Q: The target is a Death-on-curing family protein from bacteria: MTLAPVFLTLEQVLEAHREQLSLFGGSDGVRDQGLLDAALAMPRAGFGGQFAHEDIPAMAAAYLFHIVKNHPFFDGNKRVGADVALIFLALNGLKSLLTNEELVSLTLGVAEGRTSKKDATETLRRKTRRLRRGRKRP

The starting binder is this nanobody: QVQLVESGGGLVQAGGSLRLSCAASGFTVSDHNMAWFRRAPGKEREFVAAIIGPRGILFYTDSVKGRFTISRDHAKNTVSLQMNSLRPEDTAVYYCATLHLLRGPDYWGQGTRVTVSA

Co-folded model of the target and the binder:
């Protein structure tokens, strides 16, 4: 309840984008800074001290959805959106059960308008696990 | 066999410093994403710091930013957490972990206890 989510900064997202271009190619650069800022604001959005996205998977879905739909980069929007969402989950202690194929399908569904933010949230809720407290580990 | 072994914990007064070390075997630290998590008594395990990707993108939880530094040493095959300006709320068992981007935290060490007295 009292743990604050670890959100990514603009600089960290820009570095994730540079990593994707280094690995997979494409045109460098931010196409629309305002749309990038808007996308990155959504996971932490809220009112009256309450987050609009109620849990970590919902916030991860917001990263994925808004980066992909806002299309703020010239290239790599789908890869960055997926990557940022996965980094966010991992930093916040959730283990993903998604296969690579499921992640690609989810990301393409968002890009093509077939998958709503609500649908993406539900998928991530079903496909993530929180790490257990105070338990013996491997 | 993958193993992670933390060391460097102990008792320290507020304002002091400690350096935690995580020795890895069975894999190369520089080829993996690495993180530190901590568990305070009666609380959930929380993220502290991570180093992600070949260029080493650094992440810190807000409460430690500016005080803690994560680094990795290829020659020693270790990940370290330099903890400065320690506060009583930093008291916890600190765990080193690998982070798989798709699957999240994967391999864990046994932890090292840090106690910060007022």
């Amino acid at each position: 309840m009292t743990l604050a989510p670890v959100f990514l900064t603009l600089e960290q997202v820009l570095e994730a984008h540079r990593e994707q271009l280094s690995l997979f190619g494409g045109s460098d650069g931010v196409r629309d800074q305002g749309l990038l800022d808007a996308a990155l604001a959504m996971p932490r959005a809220g009112f009256g001290g309450q987050f609009a996205h109620e849990d970590i998977p919902a916030m991860a879905a917001a990263y994925l959805f808004h980066i992909v739909k806002n299309h703020p980069f010239f290239d790599g929007n789908k890869r960055v959106g997926a990557d940022v969402a996965l980094i966010f989950l991992a930093l916040n202690g959730l283990k993903s059960l998604l296969t690579n194929e499921e992640l690609v399908s989810l990301t393409l569904g968002v890009a093509e308008g077939r998958t709503s933010k609500k649908d993406a949230t539900e998928t991530l809720r079903r496909k993530t696990r929180r790490l257990r407290r105070g338990r013996k580990r491997p | 066999q993958v193993q992670l072994v933390e060391s460097g914990g102990g008792l320290v007064q507020a304002g002091g410093s400690l350096r935690l070390s995580c020795a890895a075997s069975g894999f190369t630290v520089s080829d993996h994403n690495m993180a530190w998590f901590r568990r305070a008594p009666g609380k959930e395990r929380e993220f502290v710091a991570a180093i992600i990707g070949p260029r080493g993108i650094l992440f810190y939880t807000d409460s430690v930013k500016g005080r803690f530094t994560i680094s990795r040493d290829h020659a020693k095959n270790t990940v370290s957490l330099q903890m400065n300006s320690l506060r009583p709320e930093d008291t916890a068992v600190y765990y080193c972990a690998t982070l798989h981007l798709l699957r999240g935290p994967d391999y864990w060490g046994q932890g090292t206890r840090v106690t910060v007295s007022a």

Where do they meet?

A: The site spans target helices carrying Gln12, Leu86, Ile87 and Leu91, a strand containing Lys95, and an arginine-rich tail. The binder's CDR2 lies against the helices, CDR3 reaches from them to the strand, and framework residues meet the tail. Numbering runs sequentially along each chain, without an antibody scheme. All structures and binding effects here are model predictions, so experiments might disagree.

Q: What does L102G do in CDR3?

A: It brings a large predicted loss. Binder Leu102 rests against target Leu86, Leu98, Thr99, Asn100 and Leu103, and with glycine no reliable binding arrangement emerges. In this version of the loop, glycine probably both removes packing and adds too much flexibility.

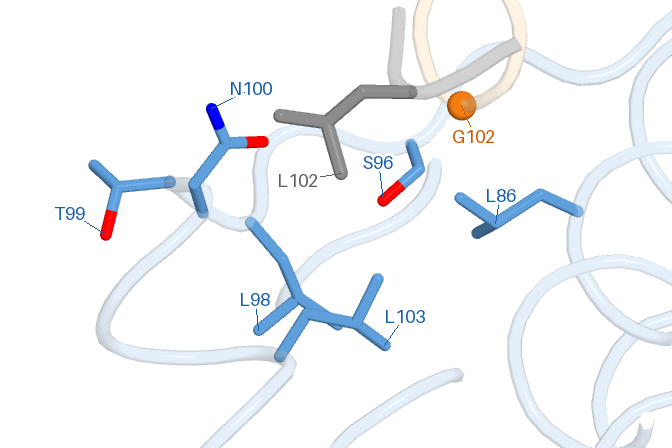
L102G, with the old side chain gray, the new residue orange and target residues, including Leu86, Leu98 and Leu103, blue. Each close-up shows one of several predicted models, with close polar atoms joined by dashes; the text goes by what most predictions agree on, which may be fewer bonds.

Q: And L101M next door?

A: That is expected to hurt. Binder Leu101 packs against target Leu86 and Ile87, while the methionine design has no dependable placement. Both side chains are hydrophobic, so leucine's branched shape may matter.

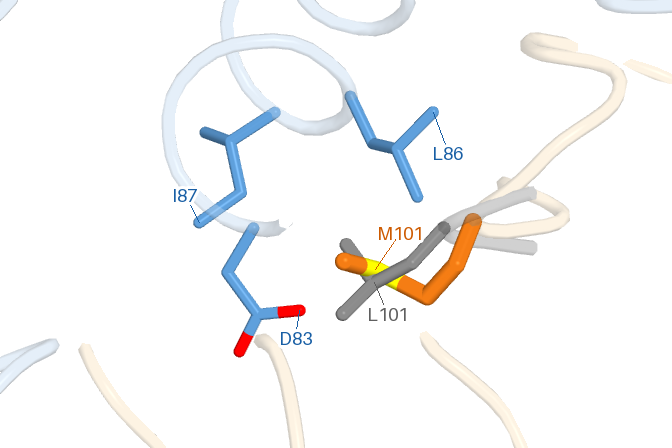
L101M beside target Asp83, Leu86 and Ile87.

Q: How does G104M fare?

A: It gives a large predicted gain and becomes the baseline. Binder Gly104 only grazes the target, whereas Met104 forms a backbone hydrogen bond to target Lys95. The binder shifts: its His100 also bonds to Lys95, and its Phe37 and Arg45 engage target Leu131, though some contacts go, including binder Leu102's bond to target Ser96. Replacing glycine may steady the loop along the strand.

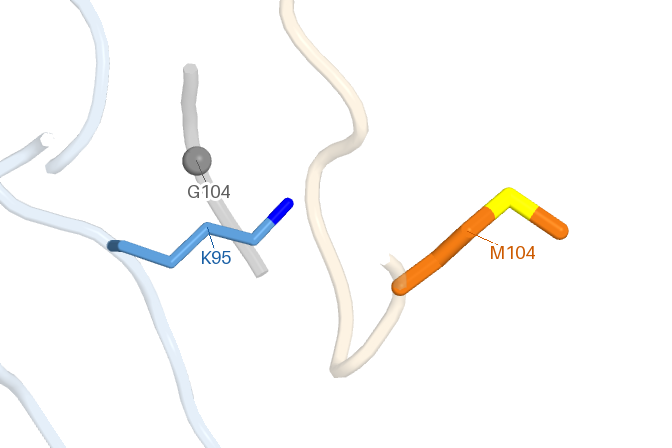
G104M at target Lys95, with the old binder overlaid on the new pose.

Q: What about P54R+I57R in CDR2?

A: The pair is predicted to weaken binding greatly. Binder Pro54 lies on target Glu19, and binder Ile57 on target Gln12, Glu15 and Ala16. With arginines, the binder's position is uncertain. Fit may count for more than complementing those glutamates, but neither substitution can be blamed alone.

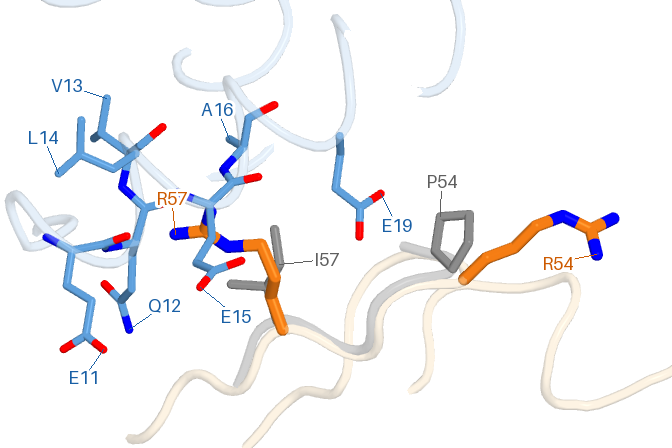
P54R+I57R overlaid on the earlier pose, near target Gln12, Glu15, Ala16 and Glu19.

Q: What happens with P105E?

A: It is expected to help, and joins G104M in the baseline. Binder Pro105 has no consistent partner by this point, while glutamate forms a salt bridge with target Arg135. A negative charge plausibly suits this very basic tail.

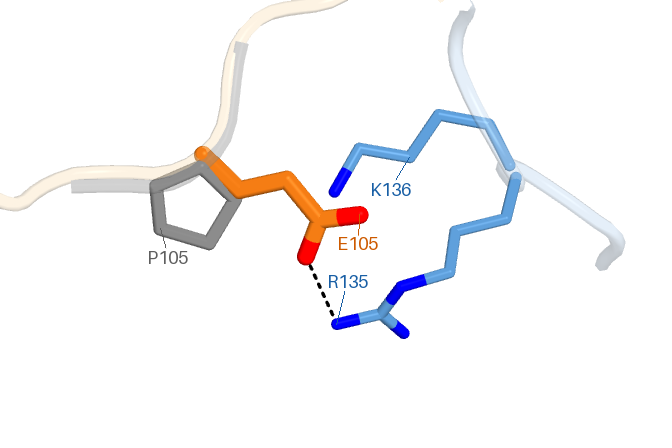
P105E near target Arg135 and Lys136.

Q: And M104G+E105L?

A: That is a large predicted loss. Binder Leu105 touches target Leu131 in place of the salt bridge, and binder positions 100 and 104 lose their backbone bonds to target Lys95. A new bond from binder Trp108 to target Gly134 apparently cannot compensate for the combined changes.

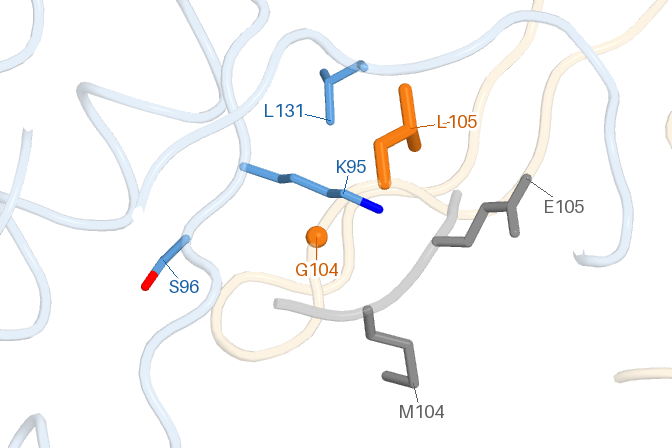
M104G+E105L near target Lys95, Ser96 and Leu131, with the old binder overlaid on the new pose.

Q: What does D106A do?

A: It is predicted to weaken binding sharply. Binder Asp106 forms a salt bridge with target Lys95, while alanine merely brushes target Arg132. Binder Arg45, Leu99 and His100 lose contacts too, suggesting that the charge pair helps position the surrounding interface.

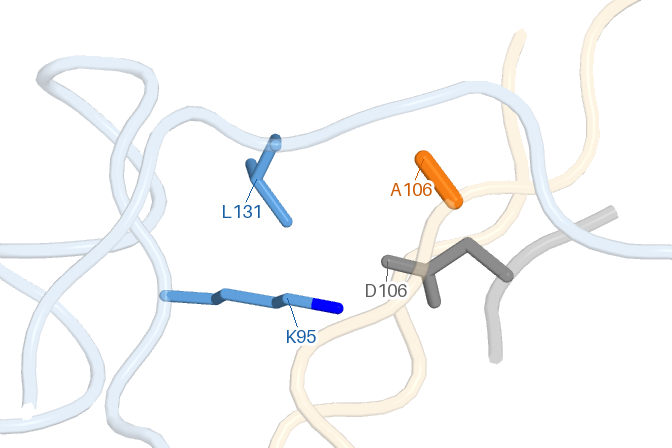
D106A with target Lys95 and Leu131.

Q: How about L101H+E105Y?

A: Together they are expected to hurt badly, and the model cannot place the binder with confidence. Histidine brings polarity to target Leu86 and Ile87, and tyrosine removes the charge facing target Arg135. Either or both could be responsible.

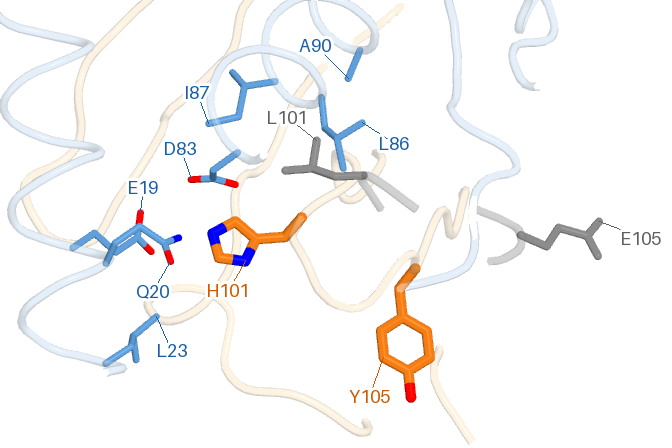
L101H+E105Y, with target residues including Asp83, Leu86 and Ile87.

Q: And L101N alone?

A: The predicted loss is large. Leucine's packing against target Leu86 and Ile87 gives way to an uncertain arrangement. Asparagine is similar in size, but its polar amide probably suits this hydrophobic patch poorly.

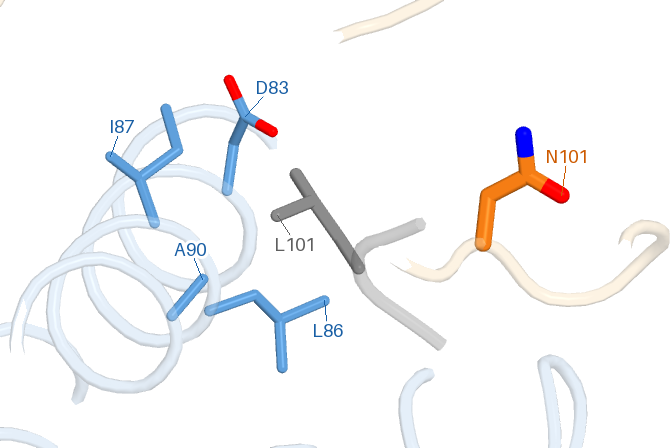
L101N overlaid on the earlier pose, beside target Asp83, Leu86, Ile87 and Ala90.

Q: Back in CDR2, what does F59V do?

A: Binding is predicted to weaken greatly. Binder Phe59 spans target Leu8, Gln12, Ile87 and Leu91, and the valine design finds no clear seating. Valine is probably too short to fill that space.

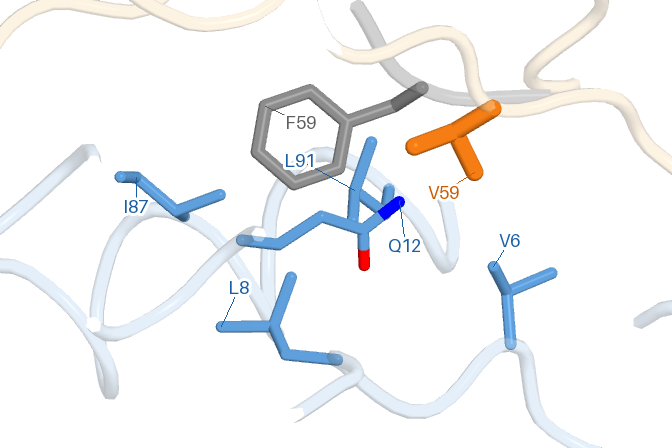
F59V among target Val6, Leu8, Gln12, Ile87 and Leu91.

Q: And F59I+M104Q?

A: Predicted binding is about unchanged, so the baseline stays. Binder Ile59 still reaches target Gln12 and Leu91, and binder Gln104 keeps the backbone bond to target Lys95, which evidently does not require methionine. The salt bridge to target Arg135 goes, while binder Leu102 picks up target Thr99. Opposing effects could be cancelling.

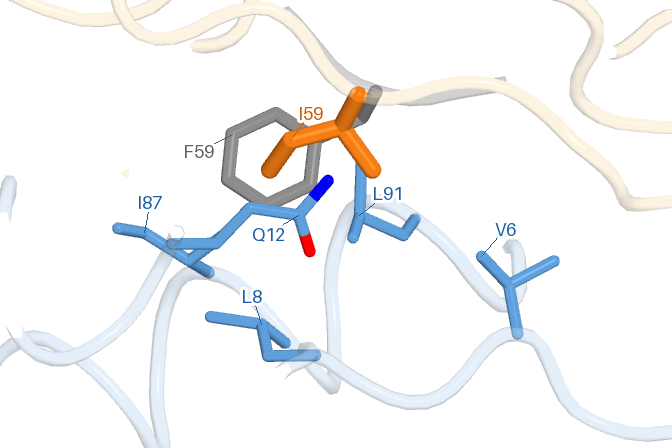
F59I among target Val6, Leu8, Gln12, Ile87 and Leu91.

Q: What about L102G+R103P?

A: This design is predicted to strengthen binding, and both substitutions enter the baseline. Binder Gly102 gives up leucine's packing but keeps a backbone bond to target Lys95. Binder Pro103 rests against target Leu97 and Leu98, dropping arginine's backbone bonds to target Ser96 and Leu98. The bridge to target Arg135 also goes, so the contacts do not readily explain the gain. L102G alone is a large predicted loss in the starting design; here, rigid proline or the earlier substitutions may offset glycine's flexibility.

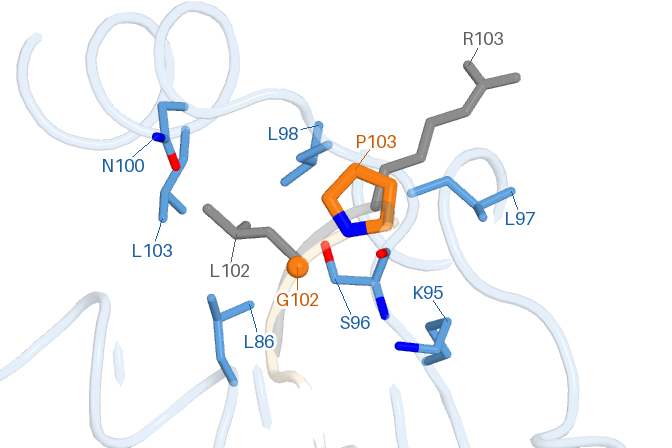
L102G+R103P, with target residues including Leu86, Lys95, Leu97 and Leu98.

Q: How does I57L+G102K compare?

A: It is a large predicted loss, with no trustworthy bound structure. Leucine reshapes the side chain facing target Gln12, Glu15 and Ala16, while lysine adds bulk and positive charge near target Lys95. Repulsion is possible, but the pair does not establish it.

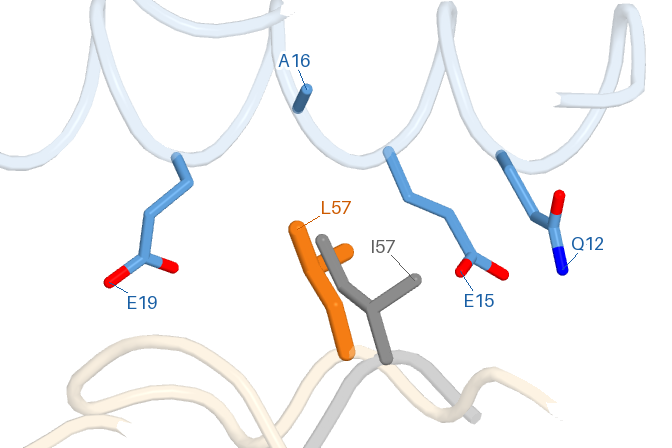
I57L near target Gln12, Glu15, Ala16 and Glu19.

Q: And L99I?

A: It makes essentially no predicted difference and is not carried forward. Both side chains touch target Ala90, which seems to accept either shape.

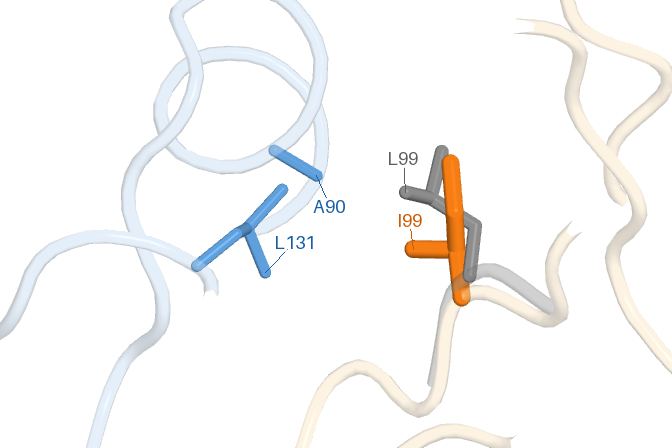
L99I with target Ala90 and Leu131.

Q: What does I57L do by itself?

A: It is expected to hurt, though less than with G102K. Leucine keeps contact with target Glu15 and Ala16 but loses Gln12, suggesting that isoleucine's branching fits this helix better.

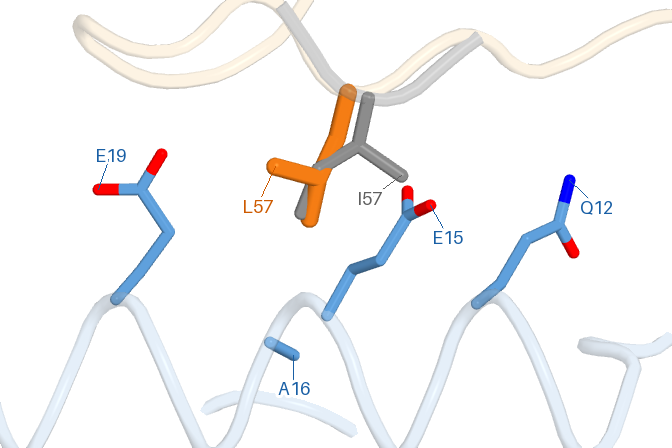
I57L beside target Gln12, Glu15, Ala16 and Glu19.

Q: What about H100W+P103W?

A: A large loss is predicted. Binder His100 bonds through its backbone to target Lys95, and binder Pro103 sits on target Leu97 and Leu98. With tryptophans, the complex is poorly defined, perhaps through crowding or the loss of proline's stiffness.

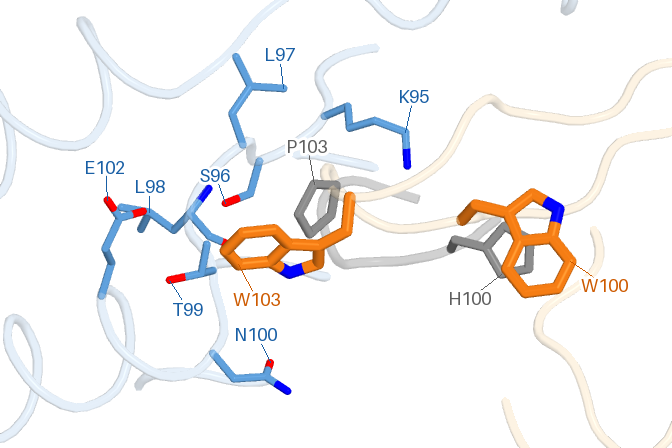
H100W+P103W overlaid on the earlier pose, near target residues including Lys95, Leu97 and Leu98.

Q: And P103E+E105R?

A: These are predicted to weaken binding greatly, leaving the binder's placement unresolved. In the baseline, binder Glu105 forms salt bridges with target Arg129 and Arg132, which would probably repel arginine. Glutamate at binder position 103 also puts a charge beside target Leu97 and Leu98, so either could contribute.

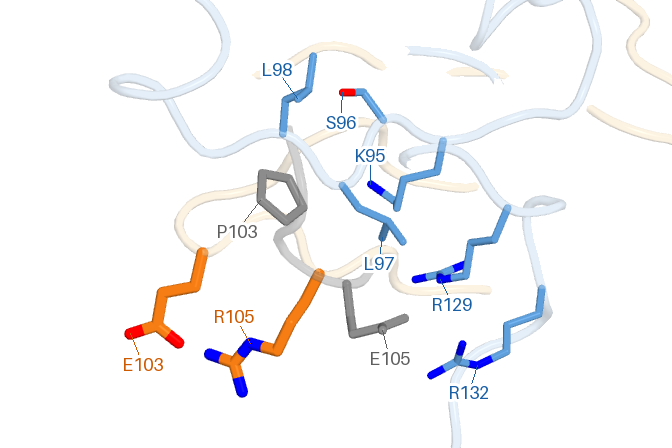
P103E+E105R overlaid on the earlier pose, near target Leu97, Leu98, Arg129 and Arg132.

Q: Which design comes out best overall?

A: The one carrying L102G+R103P+G104M+P105E, a large predicted gain over the start, with a confidently modelled interface: QVQLVESGGGLVQAGGSLRLSCAASGFTVSDHNMAWFRRAPGKEREFVAAIIGPRGILFYTDSVKGRFTISRDHAKNTVSLQMNSLRPEDTAVYYCATLHLGPMEDYWGQGTRVTVSA

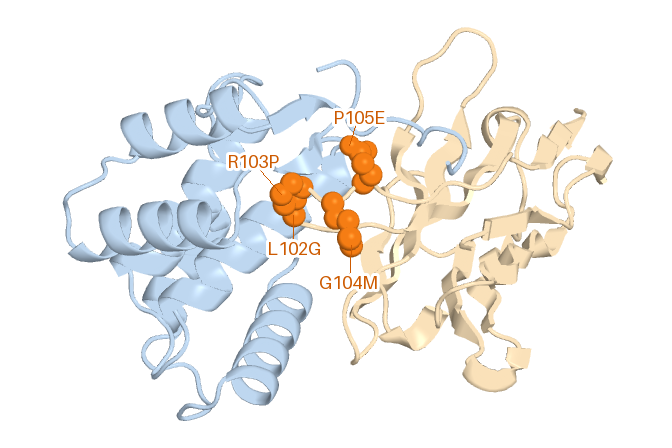
The final complex, with the target pale blue, the binder pale orange and side chains that differ from the start as orange spheres.

Q: What does this target want from a binder?

A: Against the helices, the predictions favor well-fitted hydrophobic side chains: isoleucine at binder position 57, phenylalanine or possibly isoleucine at 59, leucine at 101, and leucine or isoleucine at 99. Around target Lys95, they favor binder Asp106 and backbone bonds from positions 100, 102 and 104, with methionine or perhaps glutamine at 104. Binder Gly102 is favored in the company of Pro103, Met104 and Glu105, whose charge complements the target's tail alongside the framework contacts.

They argue against glycine at binder position 104, valine at 59, leucine at 57, methionine or polar residues at 101, and removing the acid at 106. The paired arginines in CDR2, paired tryptophans in CDR3, and designs with positive charge at 102 or 105 are also disfavored, though only as combinations.